# Redesigning a nanobody against RaiA

The target was ribosome-associated translation inhibitor RaiA, from Bacteroidota.

Target sequence: MVIDFQSTNFKADRKLLDFISSKLAKLDHFHDRIVNATVYMKVDHVPDKNNKTLEIKINVADTQLFVTEHDRTFEAATDNALMALKNQLVKYKNRQVSS

Starting nanobody, numbered sequentially rather than by an antibody scheme: QVQLVESGGGLVQAGGSLRLSCAASGRTYRIAAMGWFRQAQGKEREFVATIFWLSGDTYYTNSVKGRFTISRDDATNTVYLQMNSLKPEDTAIYYCAAPGGGAVFYVPRSSDYYYWGQGTQVTVSS

Here is the predicted structure of the unmutated complex.
Amino acid sequence: MVIDFQSTNFKADRKLLDFISSKLAKLDHFHDRIVNATVYMKVDHVPDKNNKTLEIKINVADTQLFVTEHDRTFEAATDNALMALKNQLVKYKNRQVSS
Amino acid sequence: QVQLVESGGGLVQAGGSLRLSCAASGRTYRIAAMGWFRQAQGKEREFVATIFWLSGDTYYTNSVKGRFTISRDDATNTVYLQMNSLKPEDTAIYYCAAPGGGAVFYVPRSSDYYYWGQGTQVTVSS
Repeated sequence: MVIDFQSTNFKADRKLLDFISSKLAKLDHFHDRIVNATVYMKVDHVPDKNNKTLEIKINVADTQLFVTEHDRTFEAATDNALMALKNQLVKYKNRQVSS
Repeated sequence: QVQLVESGGGLVQAGGSLRLSCAASGRTYRIAAMGWFRQAQGKEREFVATIFWLSGDTYYTNSVKGRFTISRDDATNTVYLQMNSLKPEDTAIYYCAAPGGGAVFYVPRSSDYYYWGQGTQVTVSS
């Protein structure tokens, strides 16, 4: 799976990108219809510790899935996003069978 | 939970313009997209436009592409639908909608959306 990273208002370090890549690789292993992913990351300039927003767009055959998570860390947001994507990929697979 | 409030509907002549607004409040930070659907009298609700929150990606139904523009204001959690070159067939109740938590498809269906506003009437006279 090819992964494109885009960050806004901060510079993502290599350890964070490797963490996200390893987590997405597990999703790709489970669902071999994933073509690529784009990971958008933003830090809001607010005093709240919960100021990290992560959105993952994945291309799956002829459609796209989006998930947005907000958390204290991008790592926690990534874990939540992968759970949501996994659940929806099961639903997508069922749509293909029924149609 | 999320509450959606539409405004900006009304009566307009063909060729005219309207701008719809949808203000979102509540637990909005996990909503990946917001969109507009419409329902003409005697017809099923149909998709109009969607915007994805962080990426800014947009998707339009073919009949409005080039005439309608969806946009957002992150500071106010508000989504806008600028409707130009309006036609009588655009007459409908317009609904703002948002998915629940979780992942959403790029090509939306109304069944993928959980939160709905009350709707705002748009009437285009010839």

Every structure and every verdict on binding here came from computation, not experiment.

## Mutant 1

With serine in place of Tyr29 and leucine in place of Trp53, the nanobody was a poorer predicted binder than the starting design, the initial baseline. Tyr29 in CDR1 had rested against target His70, while Trp53 in CDR2 only grazed target Glu55. The mutant could not be placed reliably on RaiA, leaving the cause unclear.

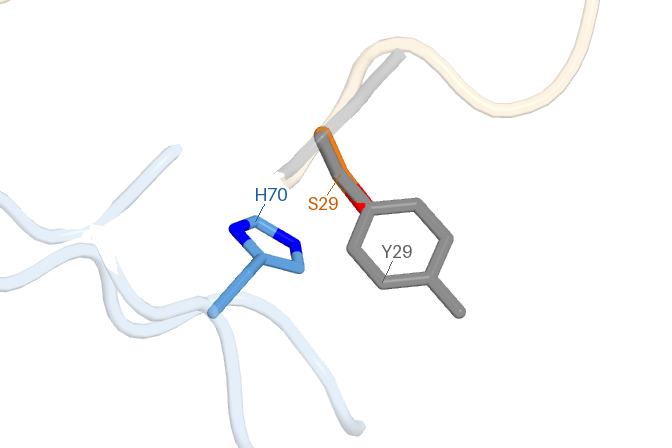
Serine (orange) in place of binder Tyr29 (gray), with target His70 (blue). Here and below, any dashes link polar atoms that lie close in one sampled model; only those that persist from model to model count as bonds in the text.

## Mutant 2

Glutamine in place of Phe52 and histidine in place of Arg109 weakened predicted binding, and no dependable complex emerged. Arg109 in CDR3 had sat near the like-charged target Arg95, hardly an ideal pairing. Phe52 in CDR2, however, had covered target Phe66, and a polar amide may be a poor partner for that ring.

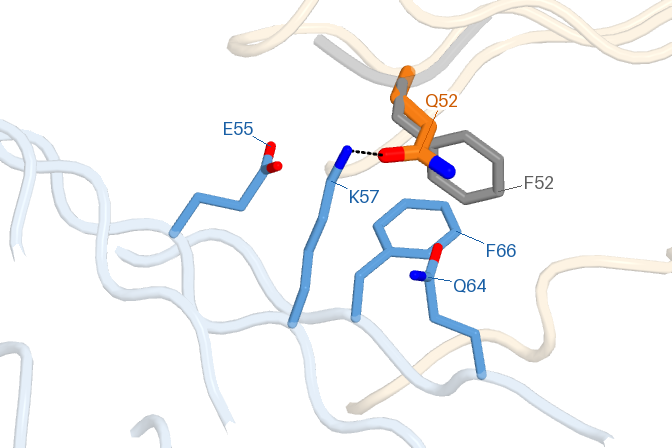
Glutamine in place of binder Phe52, with target Glu55, Lys57, Gln64 and Phe66.

## Mutant 3

Methionine in place of Leu54, together with histidine in place of Ala103, made the modelled interface deteriorate. Leu54 had nestled among target Tyr40, Lys42 and Glu55, and Ala103 against the target helix at Leu85 and Gln88. Flexible methionine or bulky histidine might have spoiled the fit, but the mutant's position was too uncertain to tell.

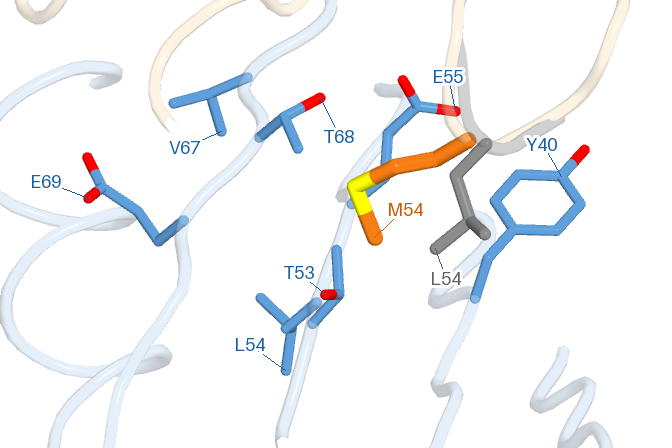
Methionine in place of binder Leu54, laid onto the baseline pose, with target residues including Tyr40, Thr53 and Glu55.

## Mutant 4

Methionine in place of Val104 and tyrosine in place of Asp112 left predicted binding about the same. Met104 kept the backbone hydrogen bond to target Phe66, which needs no particular side chain. Tyr112 gave up a salt bridge to target Arg95 and only brushed target Gln88. New contacts, including binder Tyr59 against Phe66, may have compensated. The baseline stayed.

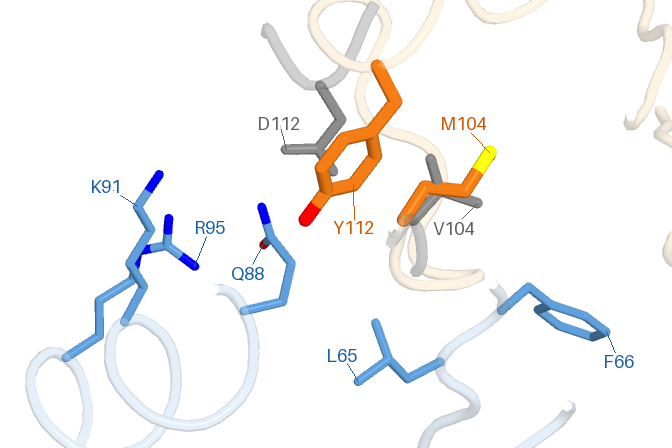
Methionine and tyrosine in place of binder Val104 and Asp112, with target residues including Phe66, Gln88 and Arg95.

## Mutant 5

Glycine in place of Phe52 and serine in place of Leu54 produced a much poorer predicted binder, with no credible placement. Both substitutions stripped hydrophobic bulk from CDR2, probably leaving too little to cover Phe66 and Tyr40 on the target's strands.

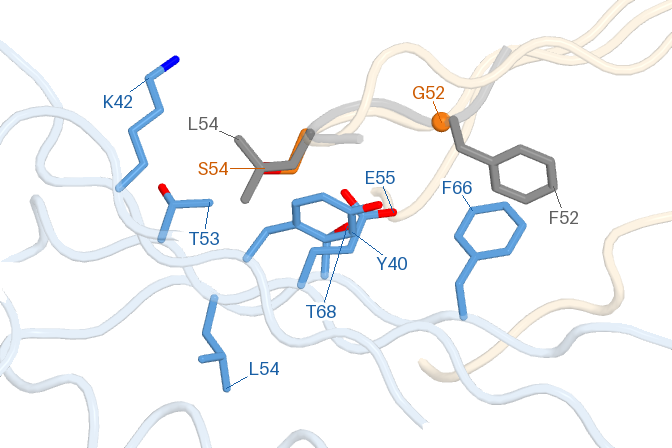
Glycine and serine in place of binder Phe52 and Leu54, with target residues including Tyr40, Lys42, Glu55 and Phe66.

## Mutant 6

With lysine in place of Ser55 and valine in place of Tyr106, the modelled interface was essentially as good as before. Lys55 still touched target Tyr40 but traded hydrogen bonds with target Glu55 for one with target Gln6. Val106 preserved the backbone bond to target Gln64 and the packing against Gln64 and Phe66, suggesting that the ring was dispensable. Neither substitution was kept.

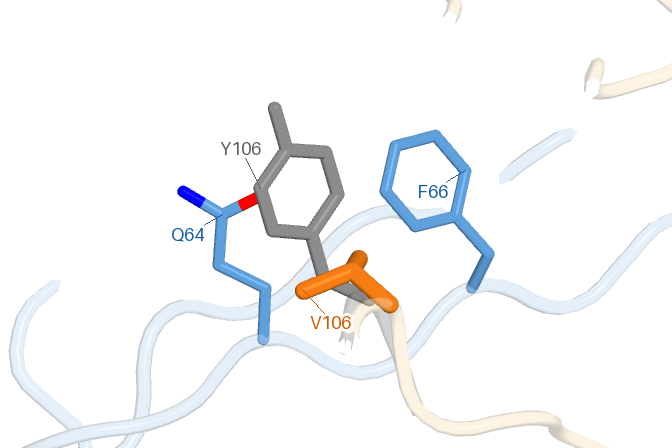
Valine in place of binder Tyr106, with target Gln64 and Phe66.

## Mutant 7

Methionine in place of Phe52 and asparagine in place of Asp57 made little difference to predicted binding, so the baseline stood. Met52 still lay against target Phe66, suggesting that a nonaromatic hydrophobic side chain could serve. Neutral Asn57 lost the salt bridge to target Lys57 and hydrogen-bonded to target Tyr40 instead.

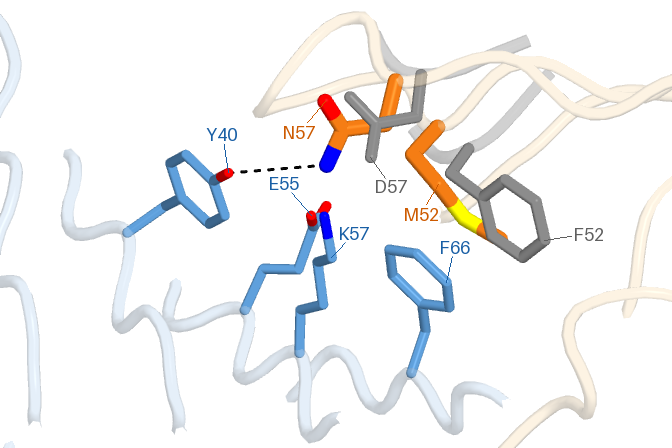
Methionine and asparagine in place of binder Phe52 and Asp57, with target Tyr40, Glu55, Lys57 and Phe66.

## Mutant 8

Glutamate in place of Phe52 and arginine in place of Leu54 gave weaker predicted binding and no trustworthy complex. Although the target offered opposite charges nearby, at Lys57 and Glu55, charged groups are costly to bury and probably could not replace the hydrophobic contacts with target Phe66 and Tyr40.

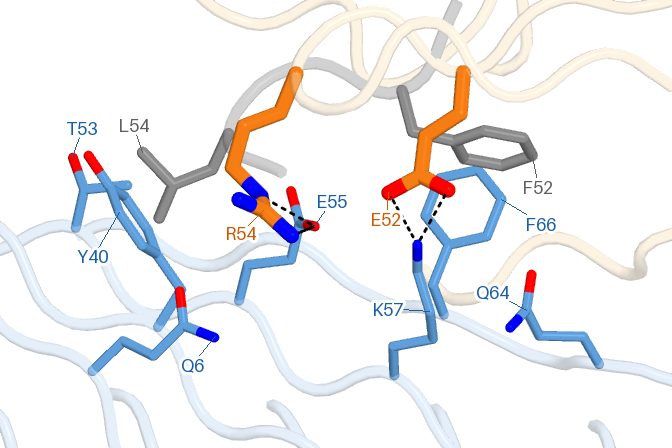
Glutamate and arginine in place of binder Phe52 and Leu54, with target residues including Tyr40, Glu55, Lys57 and Phe66.

## Mutant 9

Arginine in place of Leu54, now paired with tyrosine in place of Phe105, made a poorer predicted binder whose placement was unresolved. Phe105 had been surrounded by target Thr63, Leu65, Gln88, Tyr92 and Arg95. An added hydroxyl might have fitted badly there, but Arg54 alone could also explain the result.

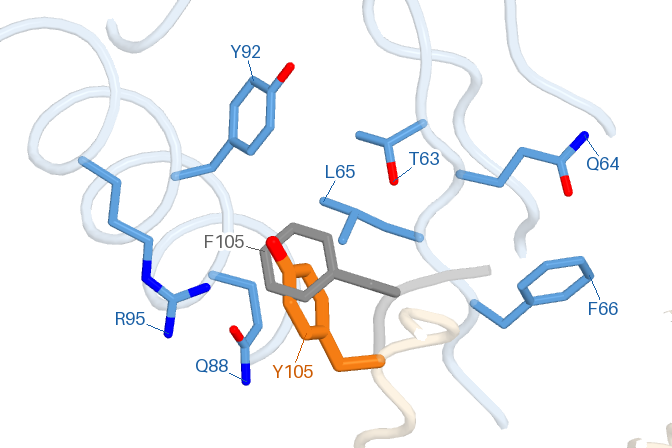
Tyrosine in place of binder Phe105, with target residues including Thr63, Leu65, Gln88, Tyr92 and Arg95.

## Mutant 10

Leucine in place of Phe52 and glycine in place of Ala103 left predicted binding roughly level, and the baseline unchanged. The nanobody shifted, with Leu52 maintaining contact with target Phe66. Gly103 lost alanine's contacts with target Leu85 and Gln88, and its backbone bonded to target Glu69 instead. Gains and losses apparently balanced.

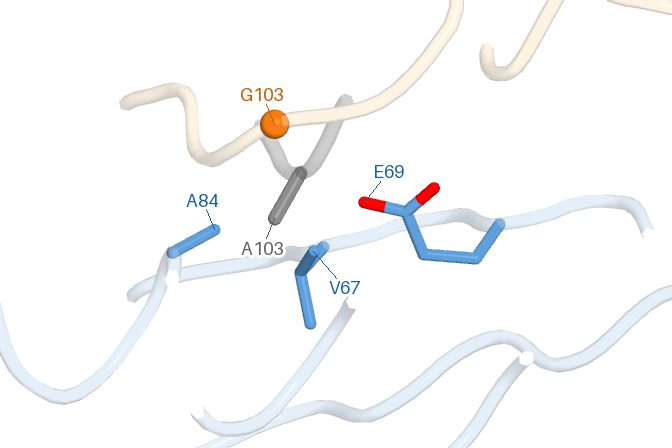
Glycine in place of binder Ala103, with the old binder laid onto the new pose and target Val67, Glu69 and Ala84.

## Mutant 11

With proline in place of Phe52 and aspartate in place of Ser55, the modelled interface deteriorated and no reliable arrangement was found. Proline could have distorted CDR2 and uncovered target Phe66. Aspartate put a negative charge where serine had hydrogen-bonded to target Glu55, inviting repulsion.

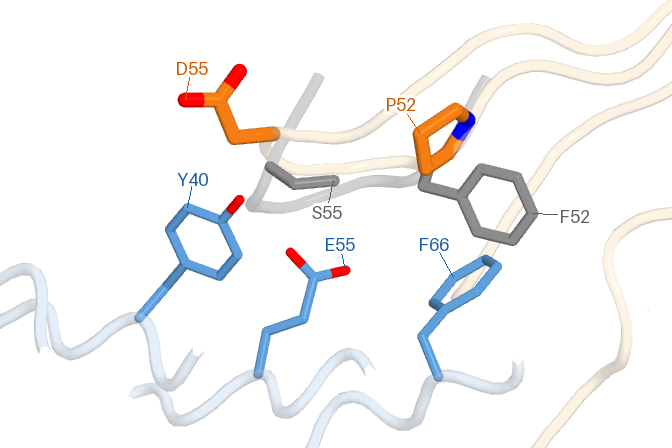
Proline and aspartate in place of binder Phe52 and Ser55, with target Tyr40, Glu55 and Phe66.

## Mutant 12

Threonine in place of Tyr29 and lysine in place of Leu54 weakened predicted binding, leaving the nanobody without a convincing position. Threonine removed the ring that had met target His70. Lysine brought positive charge near target Lys42, though uncharged replacements had also fared poorly, hinting that leucine's shape mattered.

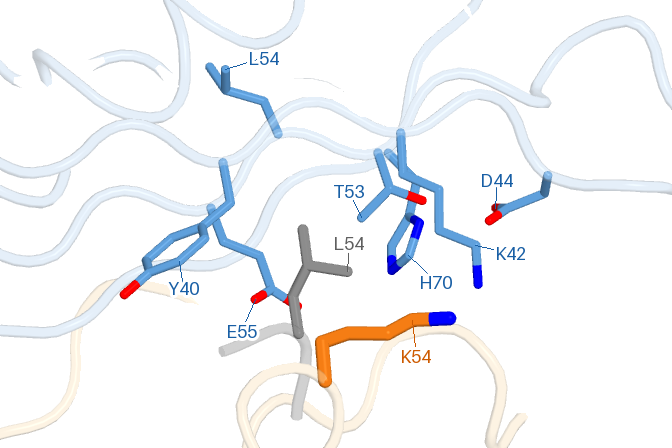
Lysine in place of binder Leu54, with target residues including Tyr40, Lys42 and Glu55.

## Mutant 13

Leucine in place of Phe52 and threonine in place of Tyr106 made a far better predicted binder, which became the baseline. Leu52 touched target Glu55 as well as Phe66. Thr106 kept tyrosine's backbone bond and packing, and added a hydrogen bond to target Gln64, something valine's side chain could not offer. Elsewhere, binder Ala33 reached Phe66 and binder Tyr59 bonded to target Lys57, while binder Arg30 lost its salt bridge to target Glu69.

Leu52 had brought no gain alongside Gly103, so threonine or the combination may have been responsible.

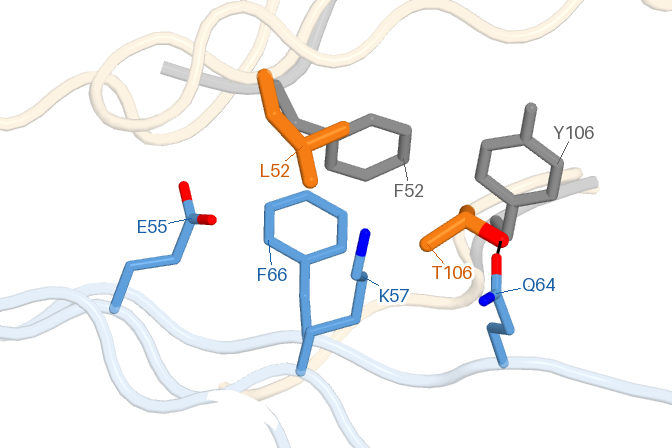
Leucine and threonine in place of binder Phe52 and Tyr106, with target Glu55, Lys57, Gln64 and Phe66.

## Mutant 14

Alanine in place of both Gly101 and Val104 improved the modelled interface further, setting a new baseline. Position 101 made no steady target contact before or after. Ala104 gave up valine's packing and backbone bond with target Phe66 and settled against Ala84, Leu85 and Gln88 on the target helix, where binder Ala103 had been. CDR3 seemed to have slid along by a residue, perhaps because a methyl group suited that spot, though Ala101 might also have steadied the loop.

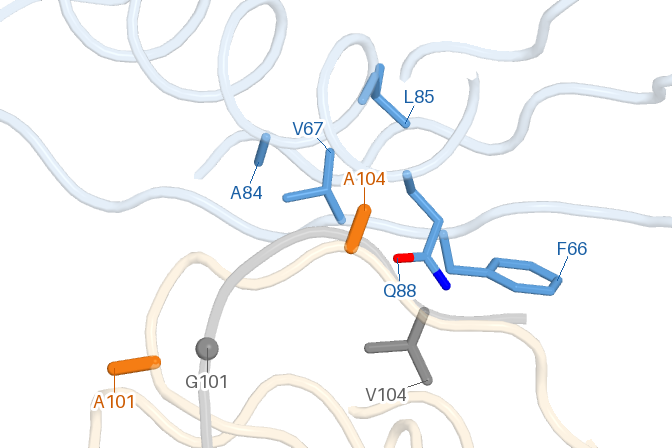
Alanine in place of binder Gly101 and Val104, with target Phe66, Val67, Ala84, Leu85 and Gln88.

## Mutant 15

Serine in place of Tyr29 and glycine in place of Ala103 gave weaker predicted binding than this baseline. Tyr29 had by now no stable contact, and Ala103 only skimmed target Phe66, Val67 and Ala84. The new residues formed backbone hydrogen bonds, Ser29 to target His70 and Gly103 to target Gln88, so the contacts did not explain the decline. Glycine may have made CDR3 too flexible.

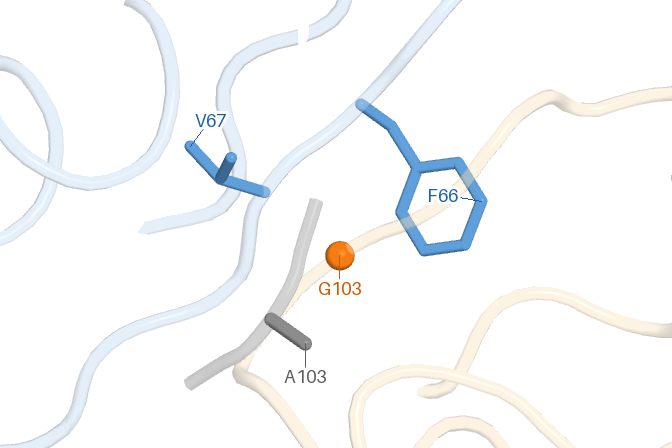
Glycine in place of binder Ala103, with target Phe66 and Val67.

## Mutant 16

With serine in place of both Leu52 and Ala103, and glycine in place of Ala104, predicted binding was much weaker and no dependable complex formed. The substitutions removed hydrophobic contact with target Phe66 and with the helix around target Leu85 at once, plausibly undermining both anchors.

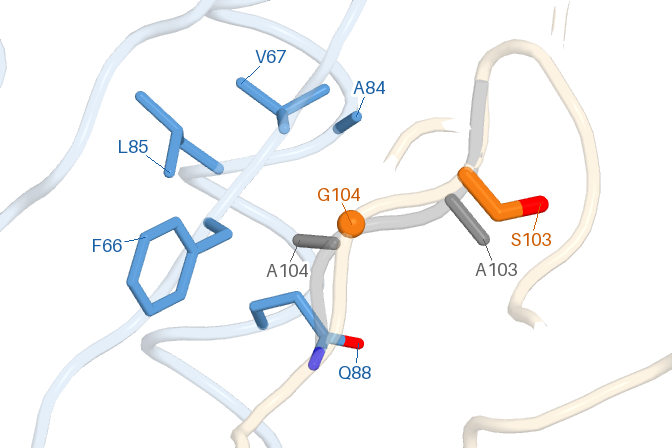
Serine and glycine in place of binder Ala103 and Ala104, with target Phe66, Val67, Ala84, Leu85 and Gln88.

## Mutant 17

Glycine in place of Arg30 and asparagine in place of Ser55 made the modelled interface deteriorate. Arg30 had leaned on target His70, which glycine scarcely reached. Asn55 retained contact with target Tyr40 and a hydrogen bond to target Glu55, but lost serine's backbone bond, and binder Leu52 also parted from Glu55. New hydrogen bonds from binder Tyr29 apparently did not compensate.

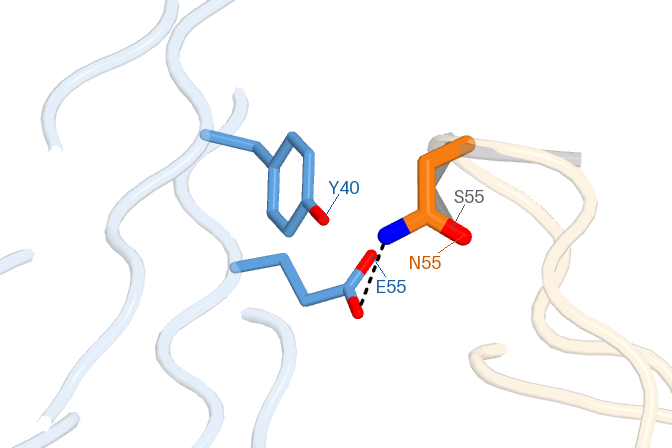
Asparagine in place of binder Ser55, with target Tyr40 and Glu55.

## Mutant 18

Serine in place of Tyr29, with leucine in place of both Ile31 and Trp53, yielded a better predicted binder and was carried forward. Positions 29 and 31 made no lasting target contact before or after, and Leu53, like tryptophan, only grazed target Glu55. The contacts did not account for the gain, which may have come from loop shape. Ser29 and Leu53 had together done poorly in mutant 1, so their effect seemed to depend on the surrounding sequence.

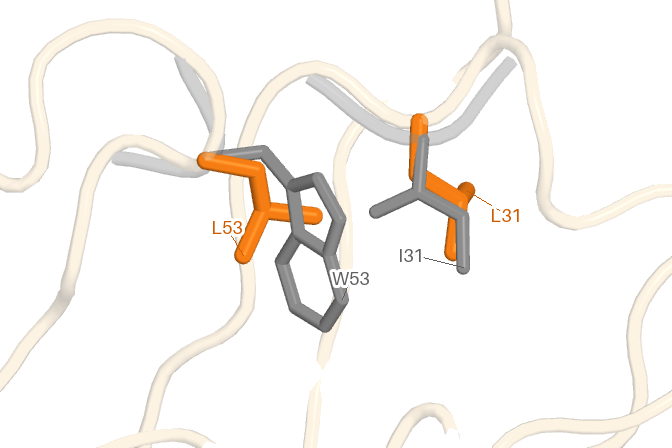
Leucine in place of binder Ile31 and Trp53, with no target residue close enough to be drawn.

## What the predictions favor against RaiA

Mutant 18 was the best design overall, a far better predicted binder than the start, with a confidently modelled interface. It carried Ser29, Leu31, Leu52, Leu53, Ala101, Ala104 and Thr106.

Final sequence: QVQLVESGGGLVQAGGSLRLSCAASGRTSRLAAMGWFRQAQGKEREFVATILLLSGDTYYTNSVKGRFTISRDDATNTVYLQMNSLKPEDTAIYYCAAPGAGAAFTVPRSSDYYYWGQGTQVTVSS

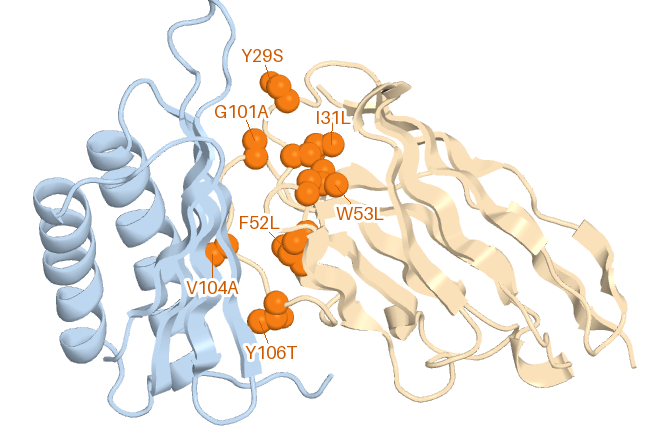
The final complex, with the target pale blue, the binder pale orange and side chains that differ from the start as orange spheres.

The predictions favored hydrophobic cover for target Phe66, finally supplied by binder Leu52, Tyr59, Phe105 and Val107. At position 52, leucine, methionine and phenylalanine were all workable. They also favored keeping binder Leu54 against target Tyr40, Lys42, Thr53 and Glu55, with a small hydrogen-bonding Ser55 beside Glu55 and Arg30 against target His70.

In CDR3, they favored a small alanine at 104 against target Ala84, Leu85 and Gln88, and backbone pairing with the target strand, ultimately between binder Phe105 and target Phe66. Compact threonine suited position 106, although it ended up against target Leu65 rather than bonded to Gln64. None of the starting salt bridges survived, suggesting that fit mattered more than charge pairing.

Since substitutions always came in groups, the warnings are inferences. The predictions argued against polar or charged residues, glycine or proline at binder position 52, against replacing Leu54, and against trimming Ala103 or Ala104 to glycine once CDR3 had settled on the helix.